Q: The target is a bacterial glutaredoxin family protein.

Target sequence: MSCEITLYTRGDCCLCEEMKEVVRRVAAEFSLRVSETDIDISDDLRRLYGSEVPVLFINGRKAFKYRVTEEELKKRLLREMDPAARH

Starting minibinder: SPNMTKAEKLAFLERKIADYKQAIINARRDTDLPSRARARSIVAETKMHIERAKAEYRRVLASQ

The two are predicted to dock like this:
């Protein structure tokens, strides 16, 4: 079963670049695609996320904001994909 | 990157420190985080990265 990963970021954002690298490495390990969206493409996105980027969504839910480690992200992905943890 | 000039490295480190400081402000004010303990963890980790960036800034400034 696949997970949907969406990362909201902006340009000139060091935390955003750092989170992109963590997400890309872990997603590659799990063979998952990552959708990246620059919030500066619209006023609505800037208003929604401007003071909380980077923000990472997994399966449509906010999972992490500002920082995440590889270990934290892997744990969360394994939980989302664990058949025994059926919801 | 390996090809950055000294001036470019210093400017990059200054921006990184400023971004980290703003992230600390934002995380402290963010009521959408799962807990205040999570907010404190983000702040503490980001402060460590600030100190590393300051140390690197001093090394680059003193180089050559």
């Amino acid at each position: 079963m696949s997970c949907e990963i969406t990362l909201y970021t902006r340009g000139d954002c060091c935390l955003c670049e750092e989170m992109k690298e963590v997400v890309r490495r872990v997603a590659a390990e799990f063979s998952l695609r990552v959708s990246e969206t620059d919030i500066d493409i619209s006023d609505d996105l800037r208003r929604l996320y401007g003071s909380e980027v980077p923000v990472l969504f997994i399966n449509g839910r906010k999972a992490f904001k500002y920082r995440v480690t590889e270990e934290e992200l892997k744990k969360r992905l394994l939980r989302e994909m664990d058949p025994a943890a059926r919801h | 990157s390996p090809n950055m000039t000294k001036a470019e490295k210093l400017a990059f480190l200054e921006r990184k420190i400023a971004d980290y400081k703003q992230a600390i402000i934002n995380a402290r004010r963010d009521t959408d985080l799962p807990s205040r303990a999570r907010a404190r963890s983000i702040v503490a980790e980001t402060k460590m990265h600030i100190e590393r960036a300051k140390a690197e800034y001093r090394r680059v400034l003193a180089s050559q």

Every structure and binding outcome here is a prediction, with nothing measured.

How does the first round, D19N/N26Q/E45H on the binder, fare?

A: It underperforms the start by a wide margin in silico. In the binder's first helix, D19 and N26 originally hydrogen-bond to the backbones of target C14 and S51, while E45 in the second helix forms a salt bridge with target R67. The variant cannot be placed reliably on the target, and no single mutation can be blamed. The start remains the baseline.

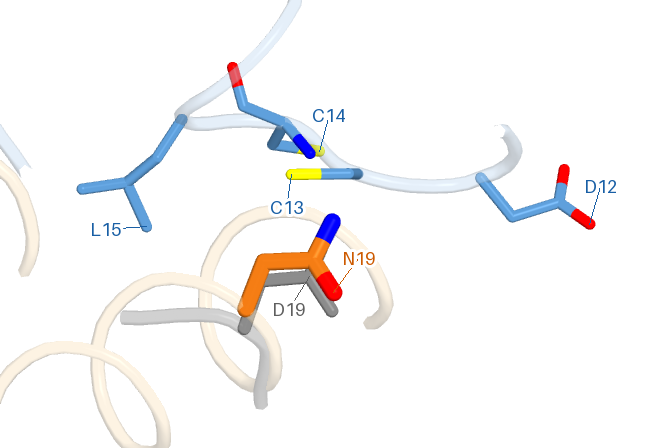
D19N laid onto the earlier pose near target D12, C13, C14 and L15, with the old side chain gray, the new one orange and target residues blue. The close-ups each come from a single predicted structure, whose polar contacts are dashed; the text goes by what most predictions agree on, which may be fewer bonds.

Q: What about T46I, in the second helix?

A: In silico, it underperforms badly. Binder T46 only grazes target R67, yet with isoleucine no dependable binding arrangement emerges. Trading a hydroxyl for more hydrocarbon may be unwelcome here, though so faint a contact does not explain the loss.

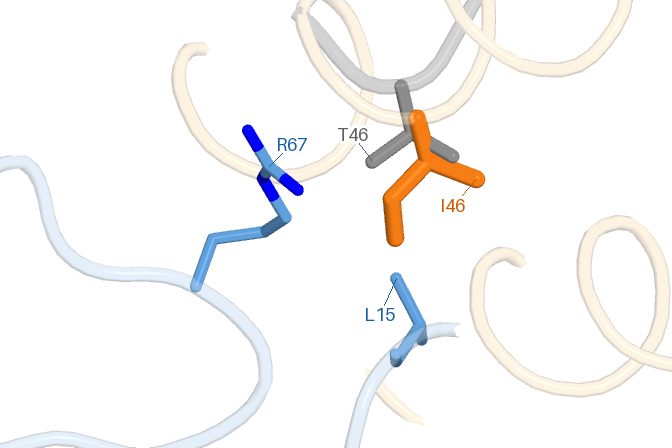
T46I beside target L15 and R67.

Q: And I42Y, one turn earlier?

A: This also underperforms heavily in silico. Binder I42 rests against target Y66 and R67, and the tyrosine variant has no trustworthy pose. A plausible reading is that the large ring does not fit the space isoleucine fills.

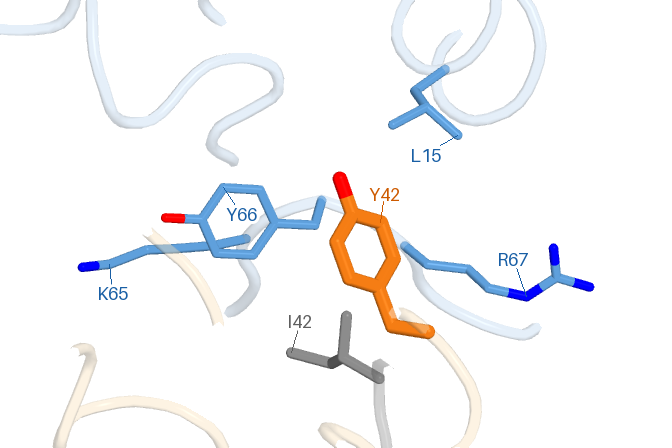
I42Y with target L15, K65, Y66 and R67.

Q: What comes of A27V/H49E/R52Q?

A: It outperforms the start in silico and becomes the baseline. In the binder's first helix, V27 keeps alanine's contact with target Y66 and offers more nonpolar surface. In the second, E49 replaces histidine's hydrogen bond to target R67 with a salt bridge, though it lies near the like-charged target E18. Position 52 has no lasting target contact before or after, and binder N26 stops touching Y66. Fuller packing or charge pairing could account for the gain, but neither is isolated.

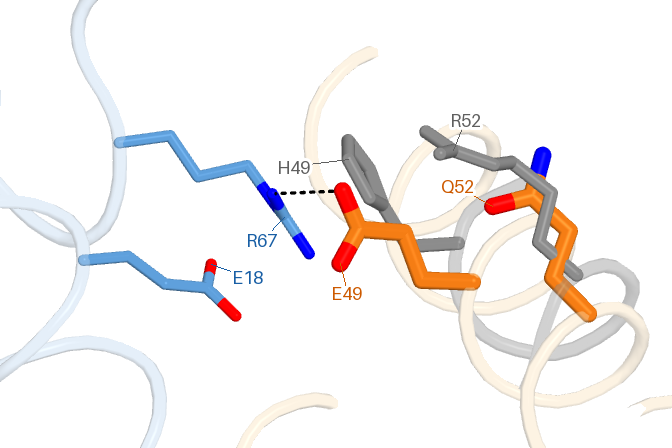
H49E and R52Q with target E18 and R67.

Q: From that baseline, how does L33F/I42L/E49D do?

A: It underperforms sharply in silico. Binder loop residue L33 touches target K65 and Y66, whereas F33 reaches only Y66. L42 keeps isoleucine's partners, and D49 still pairs with target R67. Elsewhere, binder F12 and R15 gain contact with target C14, and Y20 with R67, while binder N26, D30 and E45 lose packing against S51, Y66 and R67, respectively. Together, these modest substitutions seem to redistribute the contacts unfavorably.

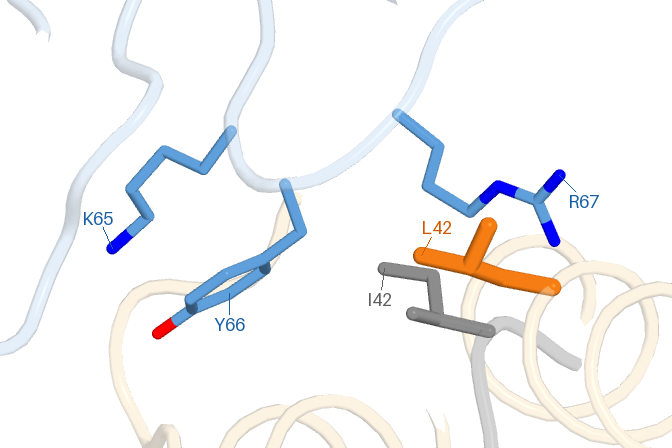
I42L with target K65, Y66 and R67.

Q: What does E45H do alone?

A: It roughly matches the baseline in silico and is not kept. Binder E45 now simply lies against target R67. Histidine does too and adds a hydrogen bond, but binder E49 loses its salt bridge to that arginine, so the two effects may cancel.

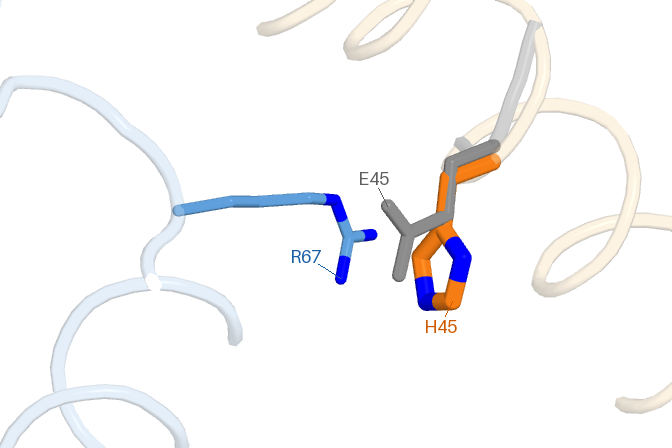
E45H next to target R67.

Q: How about D30F/I42G/T46E?

A: The trio underperforms severely in silico. In the baseline, binder loop residue D30 forms a salt bridge with target K65 and a hydrogen bond with Y66, I42 sits against Y66 and R67, and T46 now hydrogen-bonds to R67. Phenylalanine cannot make aspartate's polar bonds, and glycine removes a packing side chain and tends to weaken helices. With the variant's placement uncertain, these are only possible causes.

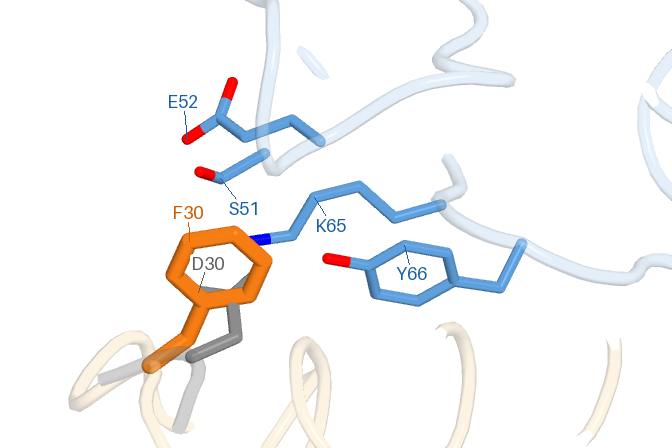
D30F among target S51, E52, K65 and Y66.

Q: And V27I/I42L/E49R?

A: The result is about even in silico, so the baseline stands. Binder I27 still meets target Y66, and L42 meets Y66 and R67, suggesting that similar aliphatic residues are tolerated. R49 trades the salt bridge for a positive charge near R67, and binder T46 loses its hydrogen bond there. Either those polar contacts matter little or the other mutations compensate.

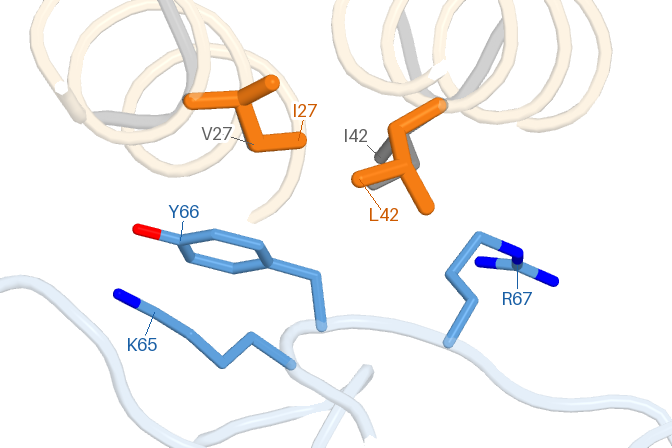
I42L and V27I with target K65, Y66 and R67.

Q: What happens with I42N?

A: It underperforms by a large margin in silico. Binder N42 hydrogen-bonds to the backbone of target K65 and still touches R67, but gives up isoleucine's contact with Y66. Binder D30 also loses its packing against Y66, and D32 its salt bridge with K65. New contacts from binder N26 and P34 apparently cannot replace these, and the target's aromatic ring probably prefers a nonpolar neighbor.

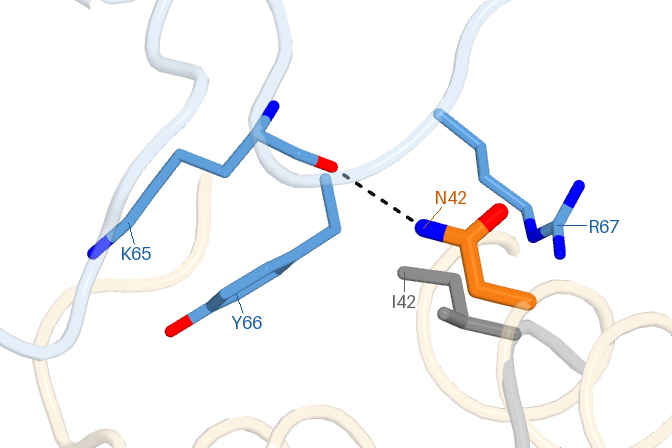
I42N beside target K65, Y66 and R67.

Q: Where does K16R/A23L/E49M land?

A: Far behind: it underperforms in silico, with no convincing pose. In the baseline's first helix, K16 touches target C14 and the small A23 touches target L15. Leucine may crowd that spot, while methionine at binder position 49 cannot form the salt bridge to target R67. This round cannot separate the effects.

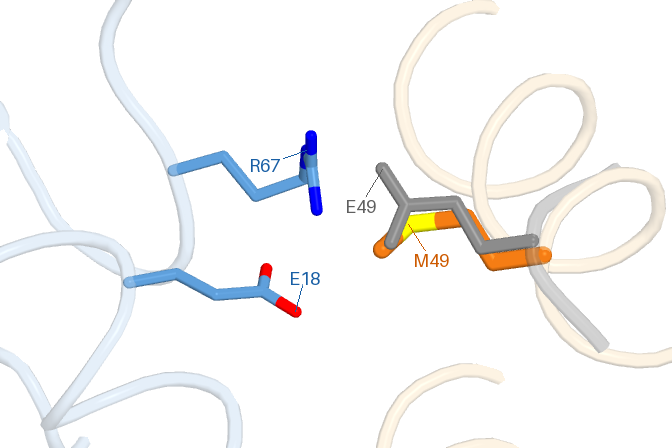
E49M with target E18 and R67.

Q: How does Y20F, in the first helix, compare?

A: It is about level with the baseline in silico and is not adopted. Binder F20 keeps tyrosine's contacts with target C14 and L15 but loses those with E18, including the hydrogen bond. The ring therefore seems to matter more than the hydroxyl.

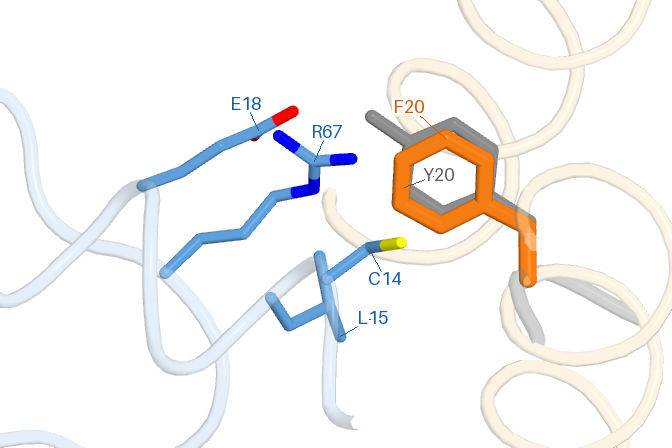
Y20F with target C14, L15, E18 and R67.

Q: What about D19N by itself?

A: This mutation outperforms the baseline in silico and is carried forward. Like aspartate, binder N19 touches target C13 and C14 and hydrogen-bonds to the C14 backbone, but it adds a bond to the backbone of target D12. Binder D30 also gains contact with target E52. An amide can both donate and accept hydrogen bonds, which likely suits this stretch of backbone, and it removes a negative charge near D12. In the first round, the accompanying mutations or the different background apparently hid this benefit.

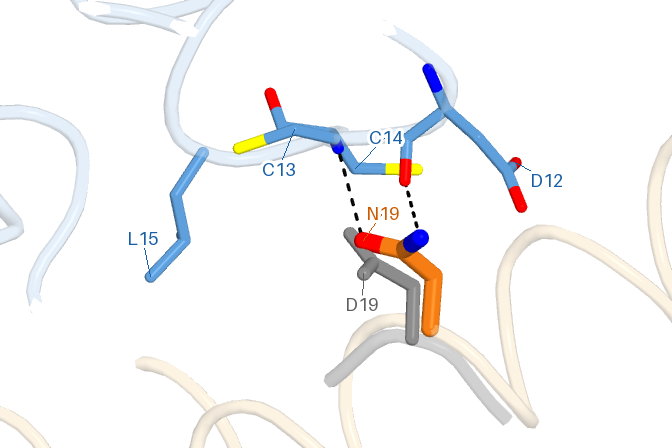
D19N beside target D12, C13, C14 and L15.

Q: With N19 in place, how does T46I fare?

A: Once more it underperforms strongly in silico. Binder T46 hydrogen-bonds to target R67, whereas I46 touches target L15 instead. The lost bond may contribute, but isoleucine also does poorly in the starting design, which lacks that bond, so added bulk is a plausible common cause.

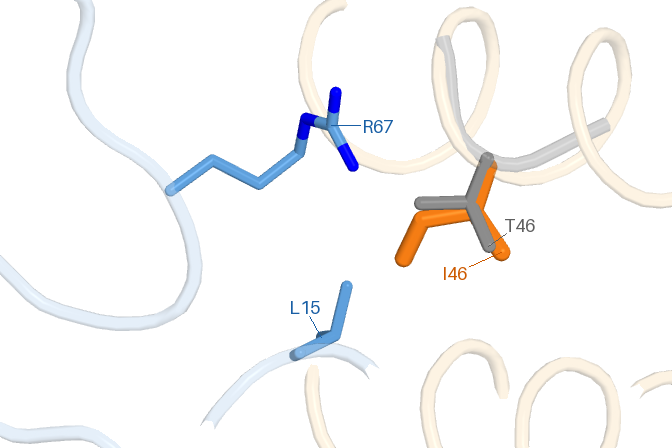
T46I with target L15 and R67.

Q: And N19M?

A: In silico, methionine underperforms by a long way. Binder M19 touches target D12 and C14, but loses both backbone hydrogen bonds and the contact with C13. This supports the idea that the site calls for a polar partner more than for nonpolar filling.

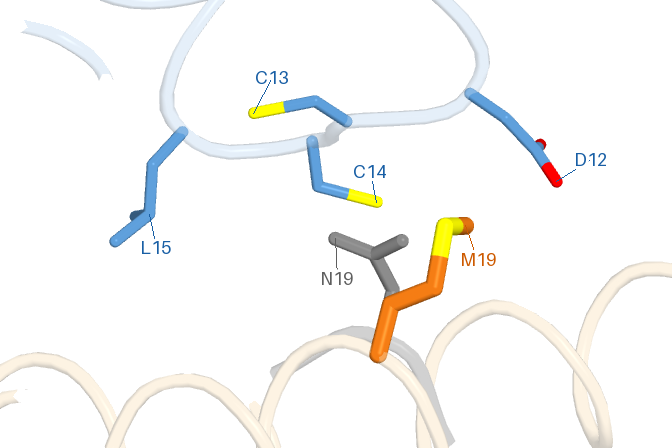
N19M near target D12, C13, C14 and L15.

Q: What is the outcome for K16W/A23I/D32Y?

A: It greatly underperforms in silico, and no reliable complex is predicted. Tryptophan and isoleucine add bulk where binder K16 and A23 meet target C14 and L15. In the binder's loop, tyrosine removes the charge that lets D32 pair with target K62 and K65. Both rounds that enlarge A23 fare poorly, but both also change K16, so crowding at position 23 remains a guess.

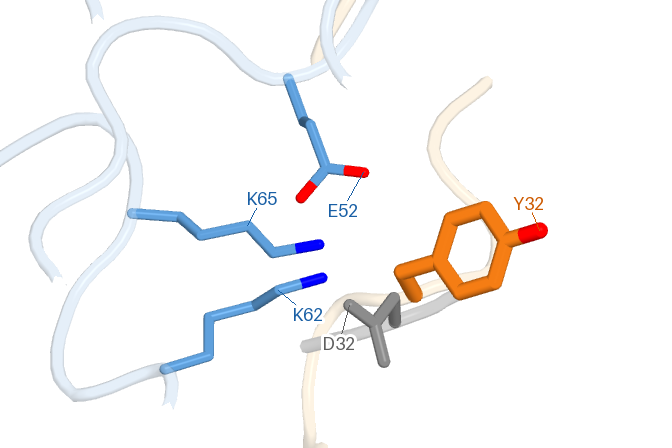
D32Y with target E52, K62 and K65.

Q: How does I42N do on the current baseline?

A: It again underperforms steeply in silico. Binder N42 exchanges the contact with target Y66 for a hydrogen bond to the K65 backbone, while still touching R67. Binder D32 also bonds to K65 through a backbone hydrogen bond but loses its salt bridge there. The repeat suggests that these hydrogen bonds are a poor trade for nonpolar packing and a charge pair.

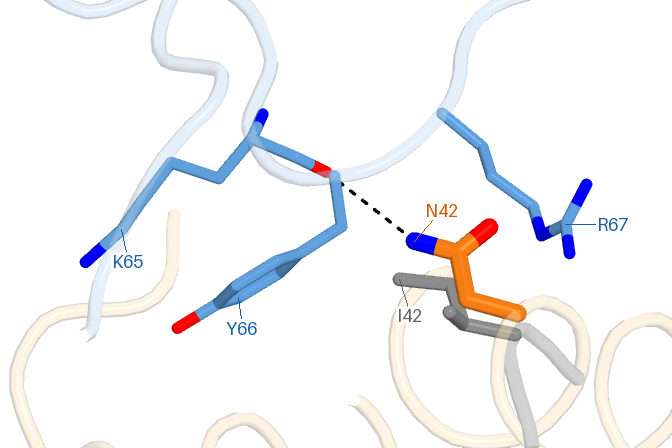
I42N with target K65, Y66 and R67.

Q: And E45H on this baseline?

A: This time it underperforms in silico. Both glutamate and histidine lie against target R67, and the hydrogen bond that histidine makes in the earlier background is absent. The contacts do not clearly explain the drop, but a neutral mutation evidently need not stay neutral as the design changes.

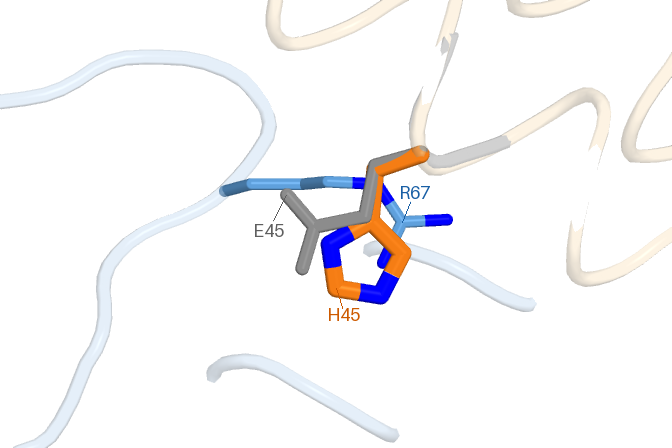
E45H beside target R67.

Q: What does T46Y give?

A: A variant that underperforms drastically in silico. Binder Y46 touches target L15, Y66 and R67 and bonds to the Y66 backbone, replacing threonine's hydrogen bond to R67. Meanwhile, binder N19 loses its bond to target D12 and its contact with C13, and binder Y20 loses contact with C14. The large ring may gain its own contacts by wedging the first helix away.

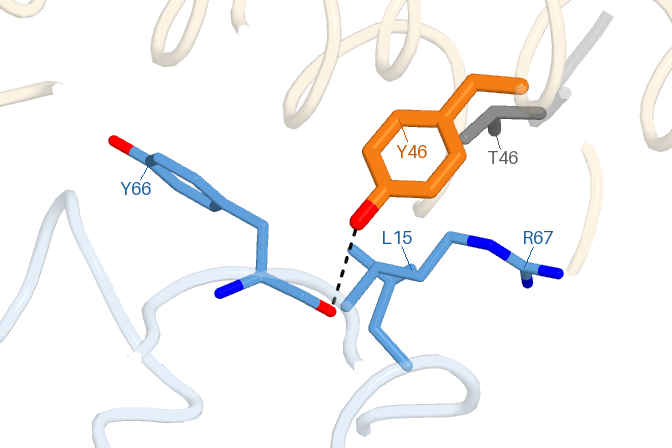
T46Y among target L15, Y66 and R67.

Q: How about D30N, in the loop?

A: It underperforms the baseline by a wide gap in silico. Binder N30 keeps its contacts with target Y66, but the salt bridge with K65 becomes an ordinary hydrogen bond and the contact with E52 disappears. The binder shifts on the target, and its N26 loses the bond to the backbone of target S51. The negative charge seems to help hold the loop in place, even with the acidic E52 nearby.

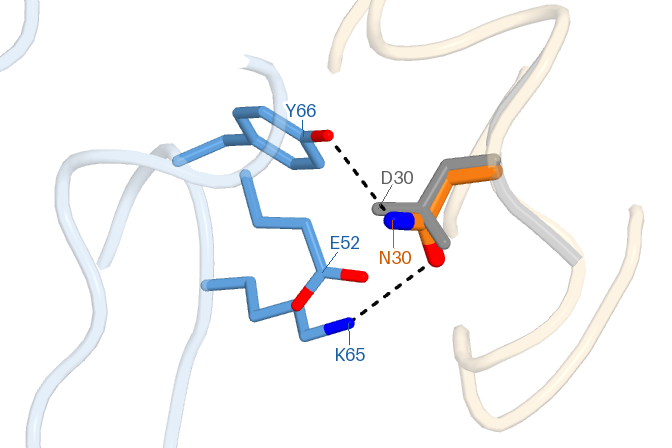
D30N with target E52, K65 and Y66.

Q: Which design is best overall?

A: The one carrying D19N/A27V/H49E/R52Q, which far outperforms the start in silico and has a confidently predicted interface.

Final sequence: SPNMTKAEKLAFLERKIANYKQAIINVRRDTDLPSRARARSIVAETKMEIEQAKAEYRRVLASQ

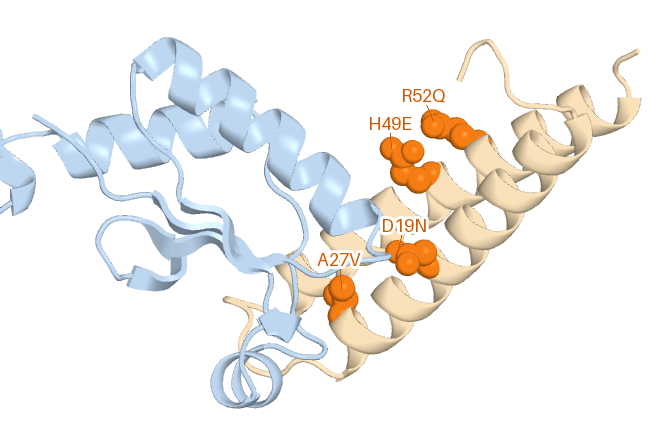
The whole final complex, with the target pale blue, the binder pale orange and side chains that differ from the start as orange spheres.

Q: What does this target want from a binder?

A: Along the binder's first helix, the predictions favor asparagine at 19 to bond with the backbone of target D12 and C14, and an aromatic ring at 20 against C14 and L15. A small residue at 23 may be safest. Around target Y66, they favor medium aliphatic side chains at binder positions 27 and 42, with L33 alongside.

In the loop, they favor an acid at 30 for target K65, and possibly another at 32 for K62 and K65. Facing target R67, the small, polar binder T46 is preferred, and E45 is best retained. Binder position 49 looks less demanding, and its salt bridge is absent from the final model. Binder R15 and R38 pair with target D12 and E72 there, though neither is tested by mutation.

The predictions argue against tyrosine or asparagine at 42, isoleucine or tyrosine at 46, methionine at 19, and removing the charge at 30. The same aspartate-to-asparagine swap is favored at 19, facing target backbone, and strongly disfavored at 30, facing a lysine.